Side-chain swaps in a nanobody designed against CusF

The target was the copper binding protein CusF from Alphaproteobacteria.

Target sequence: MKKILPAILLAIATAGASQPAFAHGATQPKHGGIVSMSGETLFELVNAPTGIQLFVVDDDEPVVATAMTAKLSLDAGGKTQNIMLKPAAGNRFDGPVLKLKPGAKLGVLVIDKTSQAHLGTTFIIK

Starting nanobody, numbered sequentially like the target: EVQLVESGGGLVQPGGSLRLSCAASGRTDSVNIAGWFRQAPGKGRELVASIFLSGDVTYYPDSVEGRFTISRDNAKRMVYLQMNSLRAEDTAVYYCAADPNTGRLSLFAYWGQGTQVTVSS

Folding the sequences together gives this model.
């Protein structure tokens, strides 16, 4: 069983934050999107003209998208819209074109089909 | 410690509906993932619904998609499973489960005792 690293930074960095503020919060996007770290899972969201792209790295290992199910929840005008993403090459998941206004909340849930591990984060669009 | 108690199980006819409830107590303010699992005799435990609470994202496997709905009431510390269009193969013990964190590789940290659902004419 892989032990969760006792992230010394979690006790110091922030109260209640979903992101350890230190090393992980400084990670640069690899695909030109916005990044969110939740535990040991790094999520990158790209709002491309062709549609939403989500890239997932768990414990420094890119996930295998075809082994996962990924969903988004978009809070649009007080109503929640659920969006199933499709696995694409490597660790990418593809979704439809979305109009993402500043302040919009995007919840992300990625589930390993075999282990049932639940990987998730929330993006706030700026 | 989080304690989970299921209720609402029972006997129902095929095509019927049933609503399961899961009451959480203890250190529930850290729970961020909740789910429902079921186990039929001689089979492994399978996930039938989950919710990422802070992200408000729900998940259902194909076997129950469109028939089952997970929901929550944060003020009451409750998670629900609405089961519609029930079939004989939905007969199982249903368990509520919860976890404080995402990123777990295998198991939810907390489990209820289970409630029996029997779909039979």
């Amino acid at each position: 069983m892989k032990k969760i690293l006792p992230a010394i930074l979690l006790a110091i960095a922030t109260a209640g934050a979903s992101q350890p503020a230190f090393a992980h919060g400084a990670t640069q996007p690899k695909h030109g999107g916005i990044v969110s770290m939740s535990g040991e899972t790094l999520f990158e969201l790209v709002n491309a003209p062709t549609g939403i792209q989500l890239f997932v790295v768990d414990d420094d290992e890119p996930v295998v998208a075809t082994a996962m199910t990924a969903k988004l929840s978009l809070d649009a005008g007080g109503k929640t819209q659920n969006i199933m993403l499709k696995p694409a090459a490597g660790n990418r998941f593809d979704g439809p074109v979305l109009k993402l206004k500043p302040g919009a909340k995007l919840g992300v849930l990625v589930i390993d089909k075999t282990s049932q591990a639940h990987l998730g984060t929330t993006f706030i669009i700026k | 410690e989080v304690q989970l108690v299921e209720s609402g199980g029972g006997l129902v006819q095929p095509g019927g509906s049933l609503r399961l409830s899961c009451a959480a107590s203890g250190r529930t303010d850290s729970v961020n993932i909740a789910g429902w699992f079921r186990q039929a005799p001689g089979k492994g435990r399978e996930l039938v619904a989950s919710i990422f609470l802070s992200g408000d994202v729900t998940y259902y496997p194909d076997s129950v998609e469109g028939r089952f709905t997970i929901s929550r009431d944060n003020a009451k510390r409750m998670v629900y499973l609405q089961m519609n269009s029930l079939r004989a193969e939905d007969t199982a013990v249903y368990y509520c489960a919860a976890d404080p964190n995402t990123g777990r590789l295998s198991l939810f940290a907390y489990w209820g005792q289970g409630t029996q659902v029997t779909v039979s004419s």

No binding was measured; all structures and outcomes here came from computer prediction.

The first mutant combined I33→F, F52→G, V57→L and G103→Y. In the starting design, the initial incumbent, I33 and G103 contacted target H118, while F52 and V57 covered neighboring strands around target L109. Predicted target engagement fell far below the incumbent's, and no reliable complex emerged. Removing the ring at 52 while enlarging three other contact residues plausibly spoiled the fit.

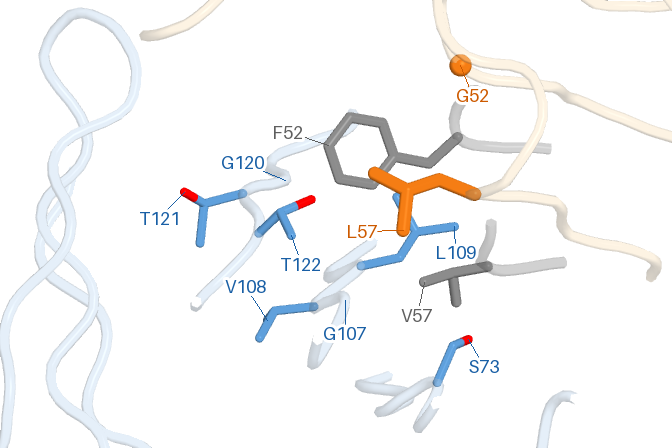
V57→L and F52→G near target V108, L109 and G120, with old side chains gray, new ones orange and target residues blue. Throughout, dashed lines are the polar contacts of just the one model drawn; the text follows the consensus of the predictions, so the two can differ.

Next came I33→A, F52→L, G55→S and F108→I. The binder's I33 and F108 both rested against target H118, F52 lay over target L109, and G55 grazed target S73. Computationally, this mutant bound far less favorably than the incumbent. Its position on the target was uncertain, though shrinking two neighbors of target H118 may have left that ring poorly supported.

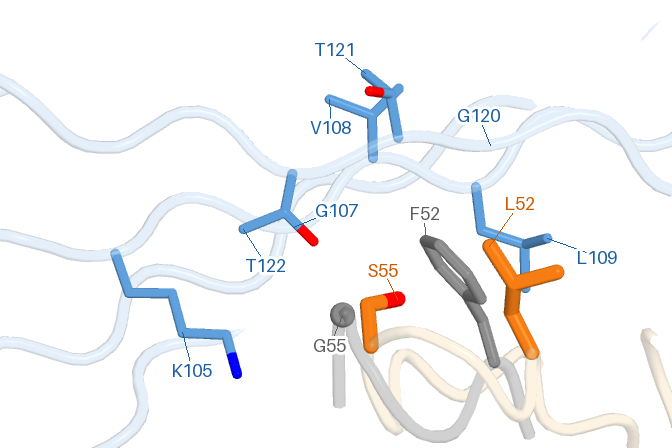
F52→L and G55→S beside target K105, L109 and G120.

The third mutant carried F52→L, S54→F, V57→I and S106→T. F52 and V57 shared target L109, the backbone of S54 hydrogen-bonded to target K105, and S106 brushed target S115. These swaps reduced predicted binding. The binder shifted, leaving L52 against only target L109, and I57 lacked valine's contacts with target G107 and V108. F54 found new packing around target K105, apparently too little to compensate.

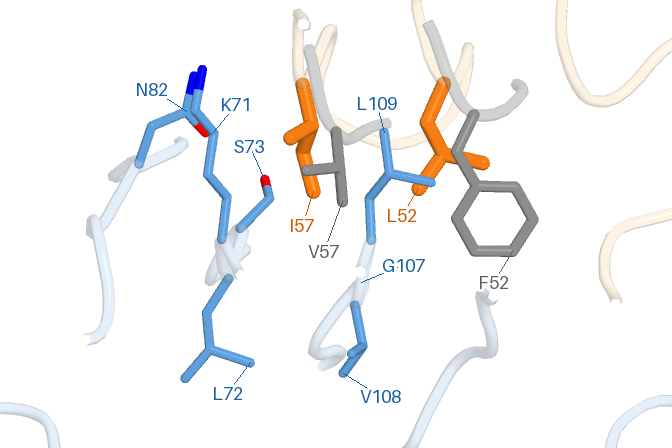
V57→I and F52→L with target K71, S73 and L109.

Another mutant paired F52→L with T58→S and N101→H. F52 covered target V108, L109, G120 and T121, the backbone of T58 hydrogen-bonded to target K71, and N101 had no consistent partner. With these swaps in place, predicted binding was stronger, and the mutant became the incumbent. In an adjusted pose, L52 covered target G107, L109, G120 and T121, S58 kept the backbone bond, and H101 reached target S38 and L119. That added packing may have helped. Leucine at 52 had now accompanied both gains and losses, so its context evidently mattered.

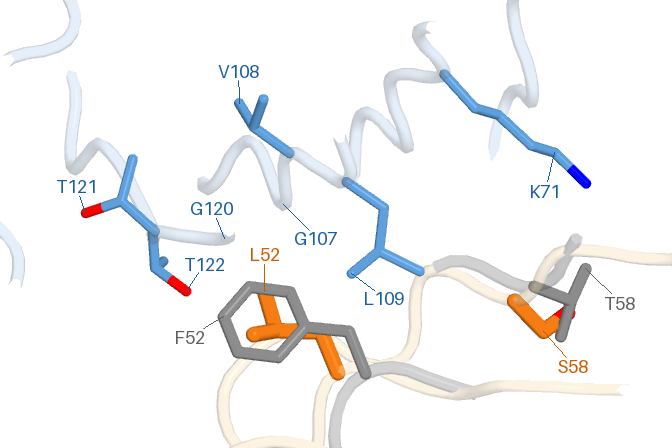
F52→L and T58→S with target K71, L109 and T121.

N32→K and G103→K followed. N32 lay lightly against target S38 and G120, and G103 skirted the acidic target residues E40 and D58. The modelled effect was a large drop from the incumbent. K32 found no stable partner, yet K103 formed salt bridges to target E40, D58 and D59. The pose moved and H101 left target S38. Exposed salt bridges often gain little, because both charges must shed water, but the contacts did not fully explain this loss.

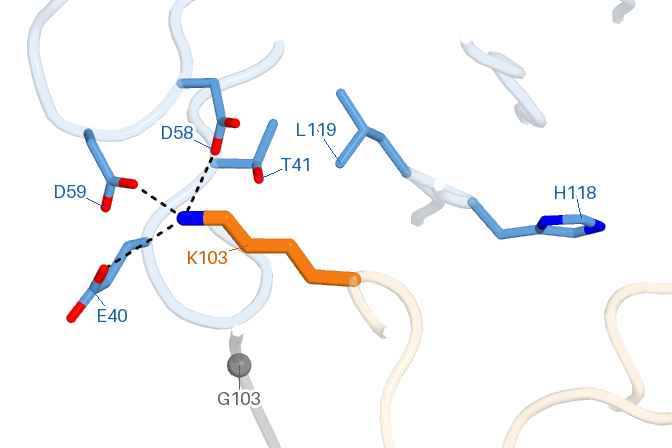
G103→K near target E40, D58 and D59, with the old binder laid onto the new pose.

The sixth mutant introduced G55→N, V57→Y and G103→E. Both glycines made only glancing contact, whereas V57 nestled between target strands K71–S73 and G107–L109. Its computed binding compared very unfavorably with the incumbent's, and it could not be placed reliably. Tyrosine may have overfilled the valine's site, and glutamate would have faced the target's acidic residues.

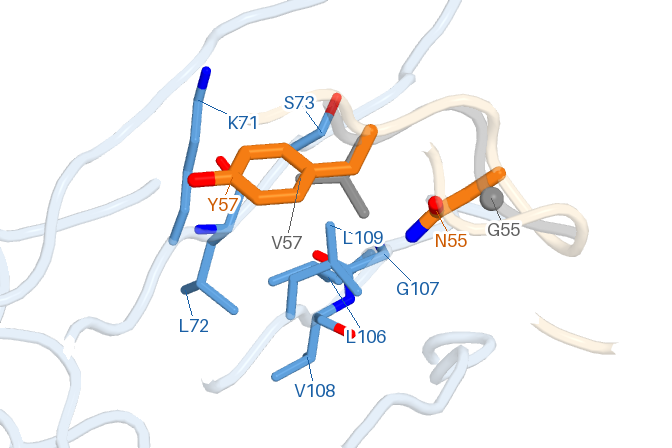
V57→Y and G55→N near target K71, S73 and L109, with the mutant laid onto the earlier pose.

I33→V and S54→R came next. I33 spanned target L109 and H118, and S54 hydrogen-bonded to target K105 and T122. The pair sharply reduced predicted binding. V33, one carbon shorter, reached only target H118, and R54 bonded only to target T122, through its backbone. V57 also lost target V108, suggesting a generally looser fit.

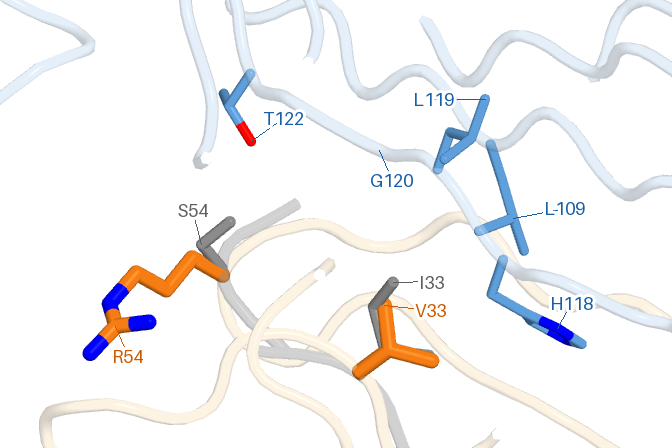
I33→V and S54→R with target L109, H118 and T122.

The eighth mutant carried I51→Y, V57→L and S58→P. I51 just reached target L109, V57 sat between the strands, and S58 made the backbone bond to target K71. With these swaps, modelled binding was much weaker than the incumbent's. P58 kept that bond, but Y51 had no lasting contact, L57 missed target G107, and L52 slid off target G120. A longer side chain at 57 and a rigid proline beside it may have displaced CDR2, the second binding loop.

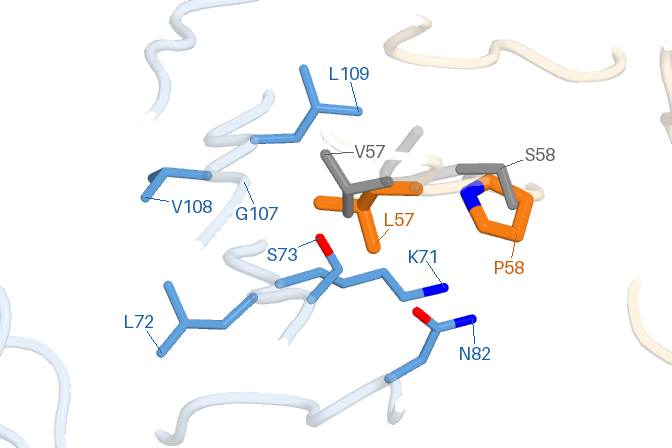
V57→L and S58→P with target K71, G107 and L109.

S50→G, L52→G, S106→G and L107→V were then combined. S50 hydrogen-bonded to target H118, L52 covered target L109, and the binder's S106 and L107 skimmed target A117. Predicted engagement dropped steeply, with no dependable complex. Glycines at 50 and 52 would have removed both a hydroxyl and a central hydrophobic contact.

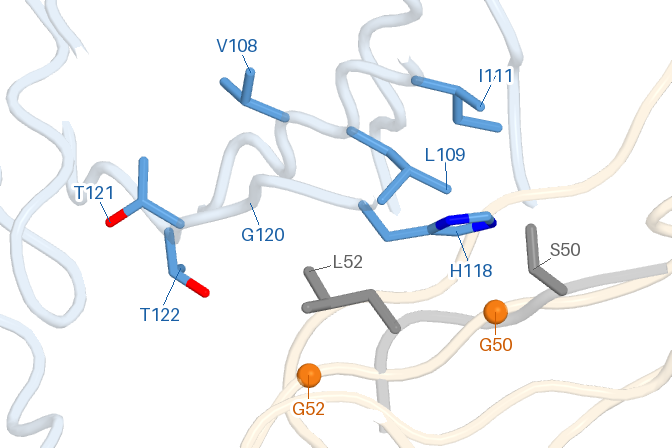
L52→G and S50→G near target L109, H118 and G120.

The tenth mutant had V57→N and L107→I. V57 filled its site between the strands, while the binder's L107 only brushed target S115–A117. Computationally, it bound less favorably than the incumbent. I107 stayed peripheral. N57 hydrogen-bonded to the backbone of target K71 and G107 but lost packing on target L72 and V108, suggesting that polar bonds could not replace a snug nonpolar fit here.

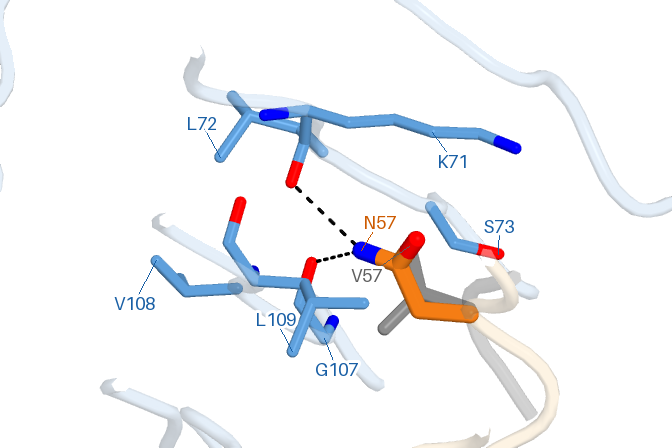
V57→N among target K71, L72, G107 and V108.

L52→Y, L105→I and L107→V followed. L52 covered target G107, L109, G120 and T121. In CDR3, the third binding loop, L105 leaned on target M68, A117 and L119, and L107 was marginal. These swaps lowered predicted binding. Y52 hydrogen-bonded to the backbone of target G120 and I105 to that of target H118, but the pose shifted, V107 lost contact and Y59 left target T69. Again, new hydrogen bonds seemingly failed to repay lost packing.

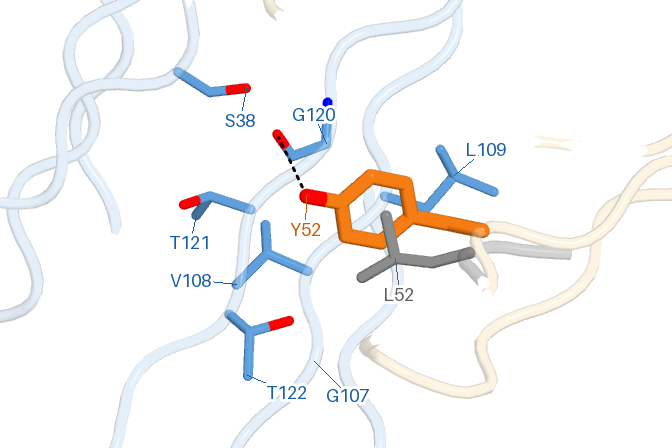
L52→Y with target L109, G120 and T121.

The twelfth mutant combined S50→H, I51→Y and T102→H. S50 bonded to target H118, while I51 grazed target L109 and T102 grazed target G39 and E40. With these in place, predicted binding was far weaker and the binding mode unresolved. A ring replacing the small serine could have crowded target H118.

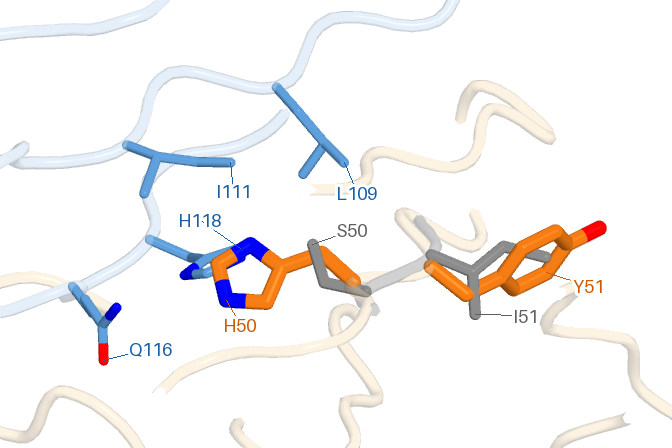
S50→H and I51→Y near target L109 and H118, with the mutant laid onto the earlier pose.

N32→Y and D56→T were tried together. N32 had only faint contact with target S38 and G120, and D56 had no regular partner. Predicted engagement improved, making this mutant the incumbent. Y32 lay against target G120 and T56 against target D75, although S54 lost its bond to target K105. Glycine leaves flat backbone exposed for a ring to cover, and removing the charge at 56 may have eased the approach to acidic D75. Either swap could have been responsible.

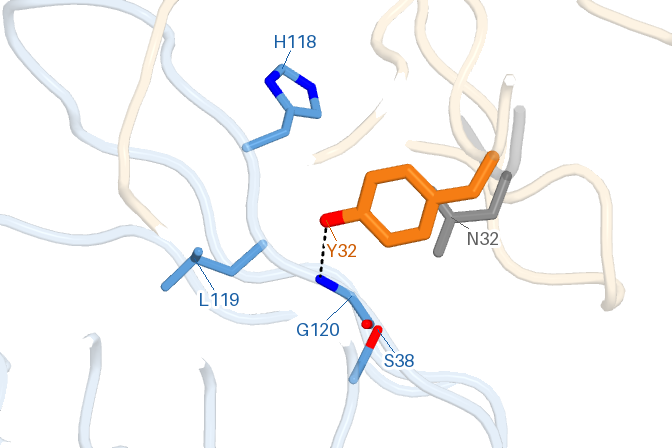
N32→Y near target S38 and G120.

The fourteenth mutant rewrote part of CDR3 with T102→D, G103→L, R104→K and L105→G. T102 and G103 bordered target E40, R104 rested on target D59, and L105 contacted target D58, M68, A117 and L119. Its computed binding was far poorer than the incumbent's, with no trustworthy placement. Aspartate near the target's acids, or lost glycine flexibility at 103, might have contributed.

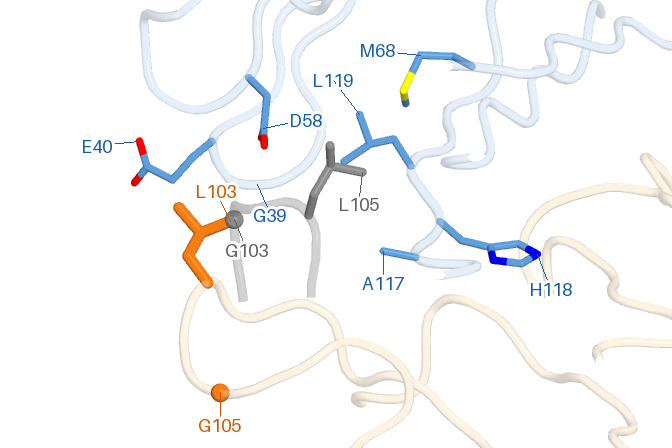
L105→G and G103→L near target E40, D58 and L119, with the mutant laid onto the earlier pose.

Next were G55→S, D99→V, L105→G and S106→G. G55 grazed target T122, D99 and S106 lightly touched target H118, and L105 leaned on target M68, A117 and L119. The set boosted predicted binding and became the incumbent. The binder resettled, with S55 hydrogen-bonded to target S73, G106 bonded backbone to backbone with target H118, and I33 reaching target L119. V99 and G105 made only slight contact. The glycines may have let CDR3 lie closer to the target strand. Three of these swaps had appeared in poorly ranked mutants, a reminder that a combination's result cannot be assigned to each member.

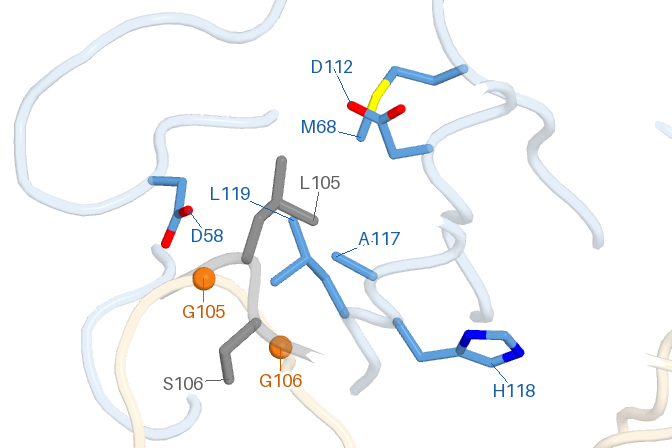
L105→G and S106→G with target A117, H118 and L119.

The sixteenth mutant carried Y32→R, S50→V, Y59→D and G105→H. Y32 covered target G120, S50 bonded to target H118, Y59 lay on target T69 and I111, and G105 skimmed target A117 and L119. With these swaps, modelled binding was weaker than the incumbent's. R32 hydrogen-bonded to target S38 and H105 stayed marginal. V50 lacked the hydroxyl for target H118, the binder's D59 touched only target I111, and I33 and L52 both left target L109. This eroded core probably outweighed the new bonds.

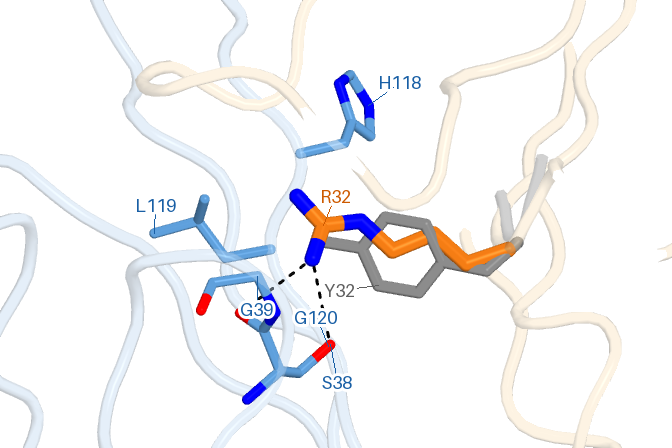
Y32→R near target S38 and G120.

S58→T, V99→D, G105→L and G106→S restored four starting residues. S58 bonded to target K71, G106 bonded to target H118, and V99 and G105 made light contact nearby. Predicted engagement fell greatly. T58 kept its bond, but D99 and L105 had no firm partners and S106 lost the backbone bond. Although R104 gained a salt bridge to target D58, Y32 and I33 left target G120 and L119, supporting the idea that the remodelled CDR3 helped seat the other loops.

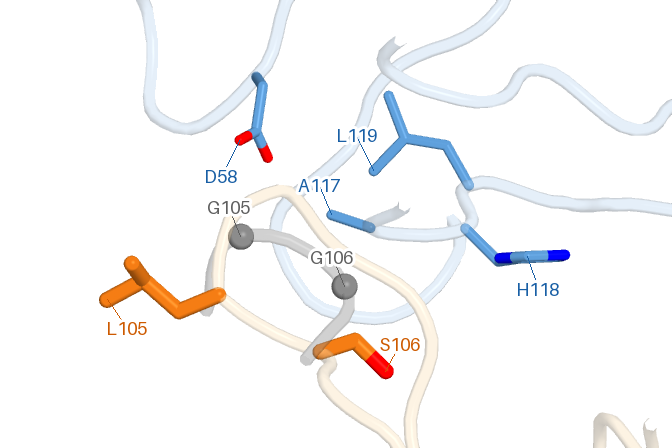
G106→S and G105→L with target D58, H118 and L119.

Another mutant joined L52→Y with R104→K. L52 covered target L109, G120 and T121, and R104 formed a salt bridge with target D59. Computationally, it bound far less favorably than the incumbent. Y52 extended to target T122, but K104 held no contact despite its charge. As the binder shifted, Y32, I33 and S55 lost target G120, L119 and S73, respectively. Both mutants with tyrosine at 52 moved the pose, so the bulkier side chain may have fitted poorly.

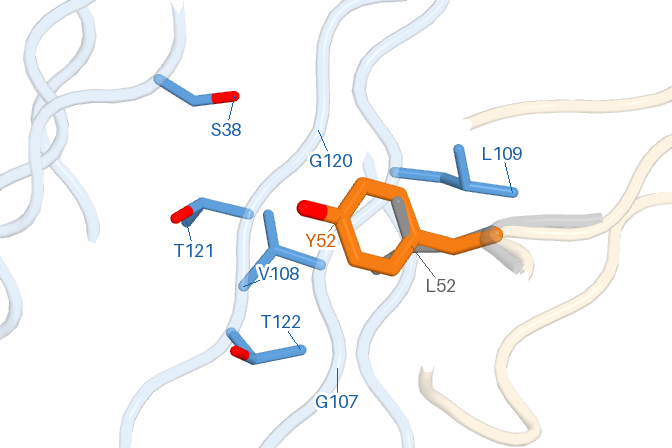
L52→Y with target L109, G120 and T122.

The best design overall was the fifteenth mutant, which carried N32→Y, F52→L, G55→S, D56→T, T58→S, D99→V, N101→H, L105→G and S106→G. It was predicted to bind far better than the start, with a confidently modelled interface.

Its sequence: EVQLVESGGGLVQPGGSLRLSCAASGRTDSVYIAGWFRQAPGKGRELVASILLSSTVSYYPDSVEGRFTISRDNAKRMVYLQMNSLRAEDTAVYYCAAVPHTGRGGLFAYWGQGTQVTVSS

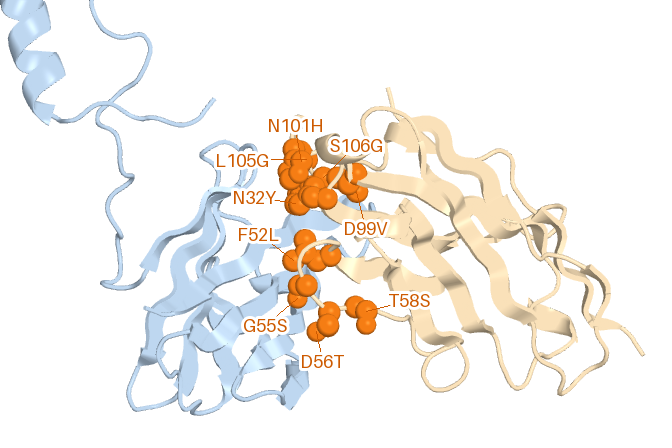
The whole final complex, with the target pale blue, the binder pale orange and side chains differing from the start as orange spheres.

The predictions favored close, mostly nonpolar coverage of the target's strands around L109 and H118. On the binder, that meant a compact valine at 57, leucine at 52, isoleucine at 33, and tyrosines at 32 and 59 over target G120 and T69/I111, respectively. Target H118 was best served by a small hydroxyl at binder position 50, packing from I33, framework L47 and F108, and a backbone bond from G106 in a glycine-rich CDR3. At the edges, serines at 54, 55 and 58 bonded to target K105, S73 and K71, and arginine at 104 paired with target D59.

The predictions disfavored mutants that replaced V57, I33, S50 or G103, put glycine or tyrosine at 52, or traded central packing for extra polar contacts. Since swaps always came in groups, these preferences remain inferences from combinations.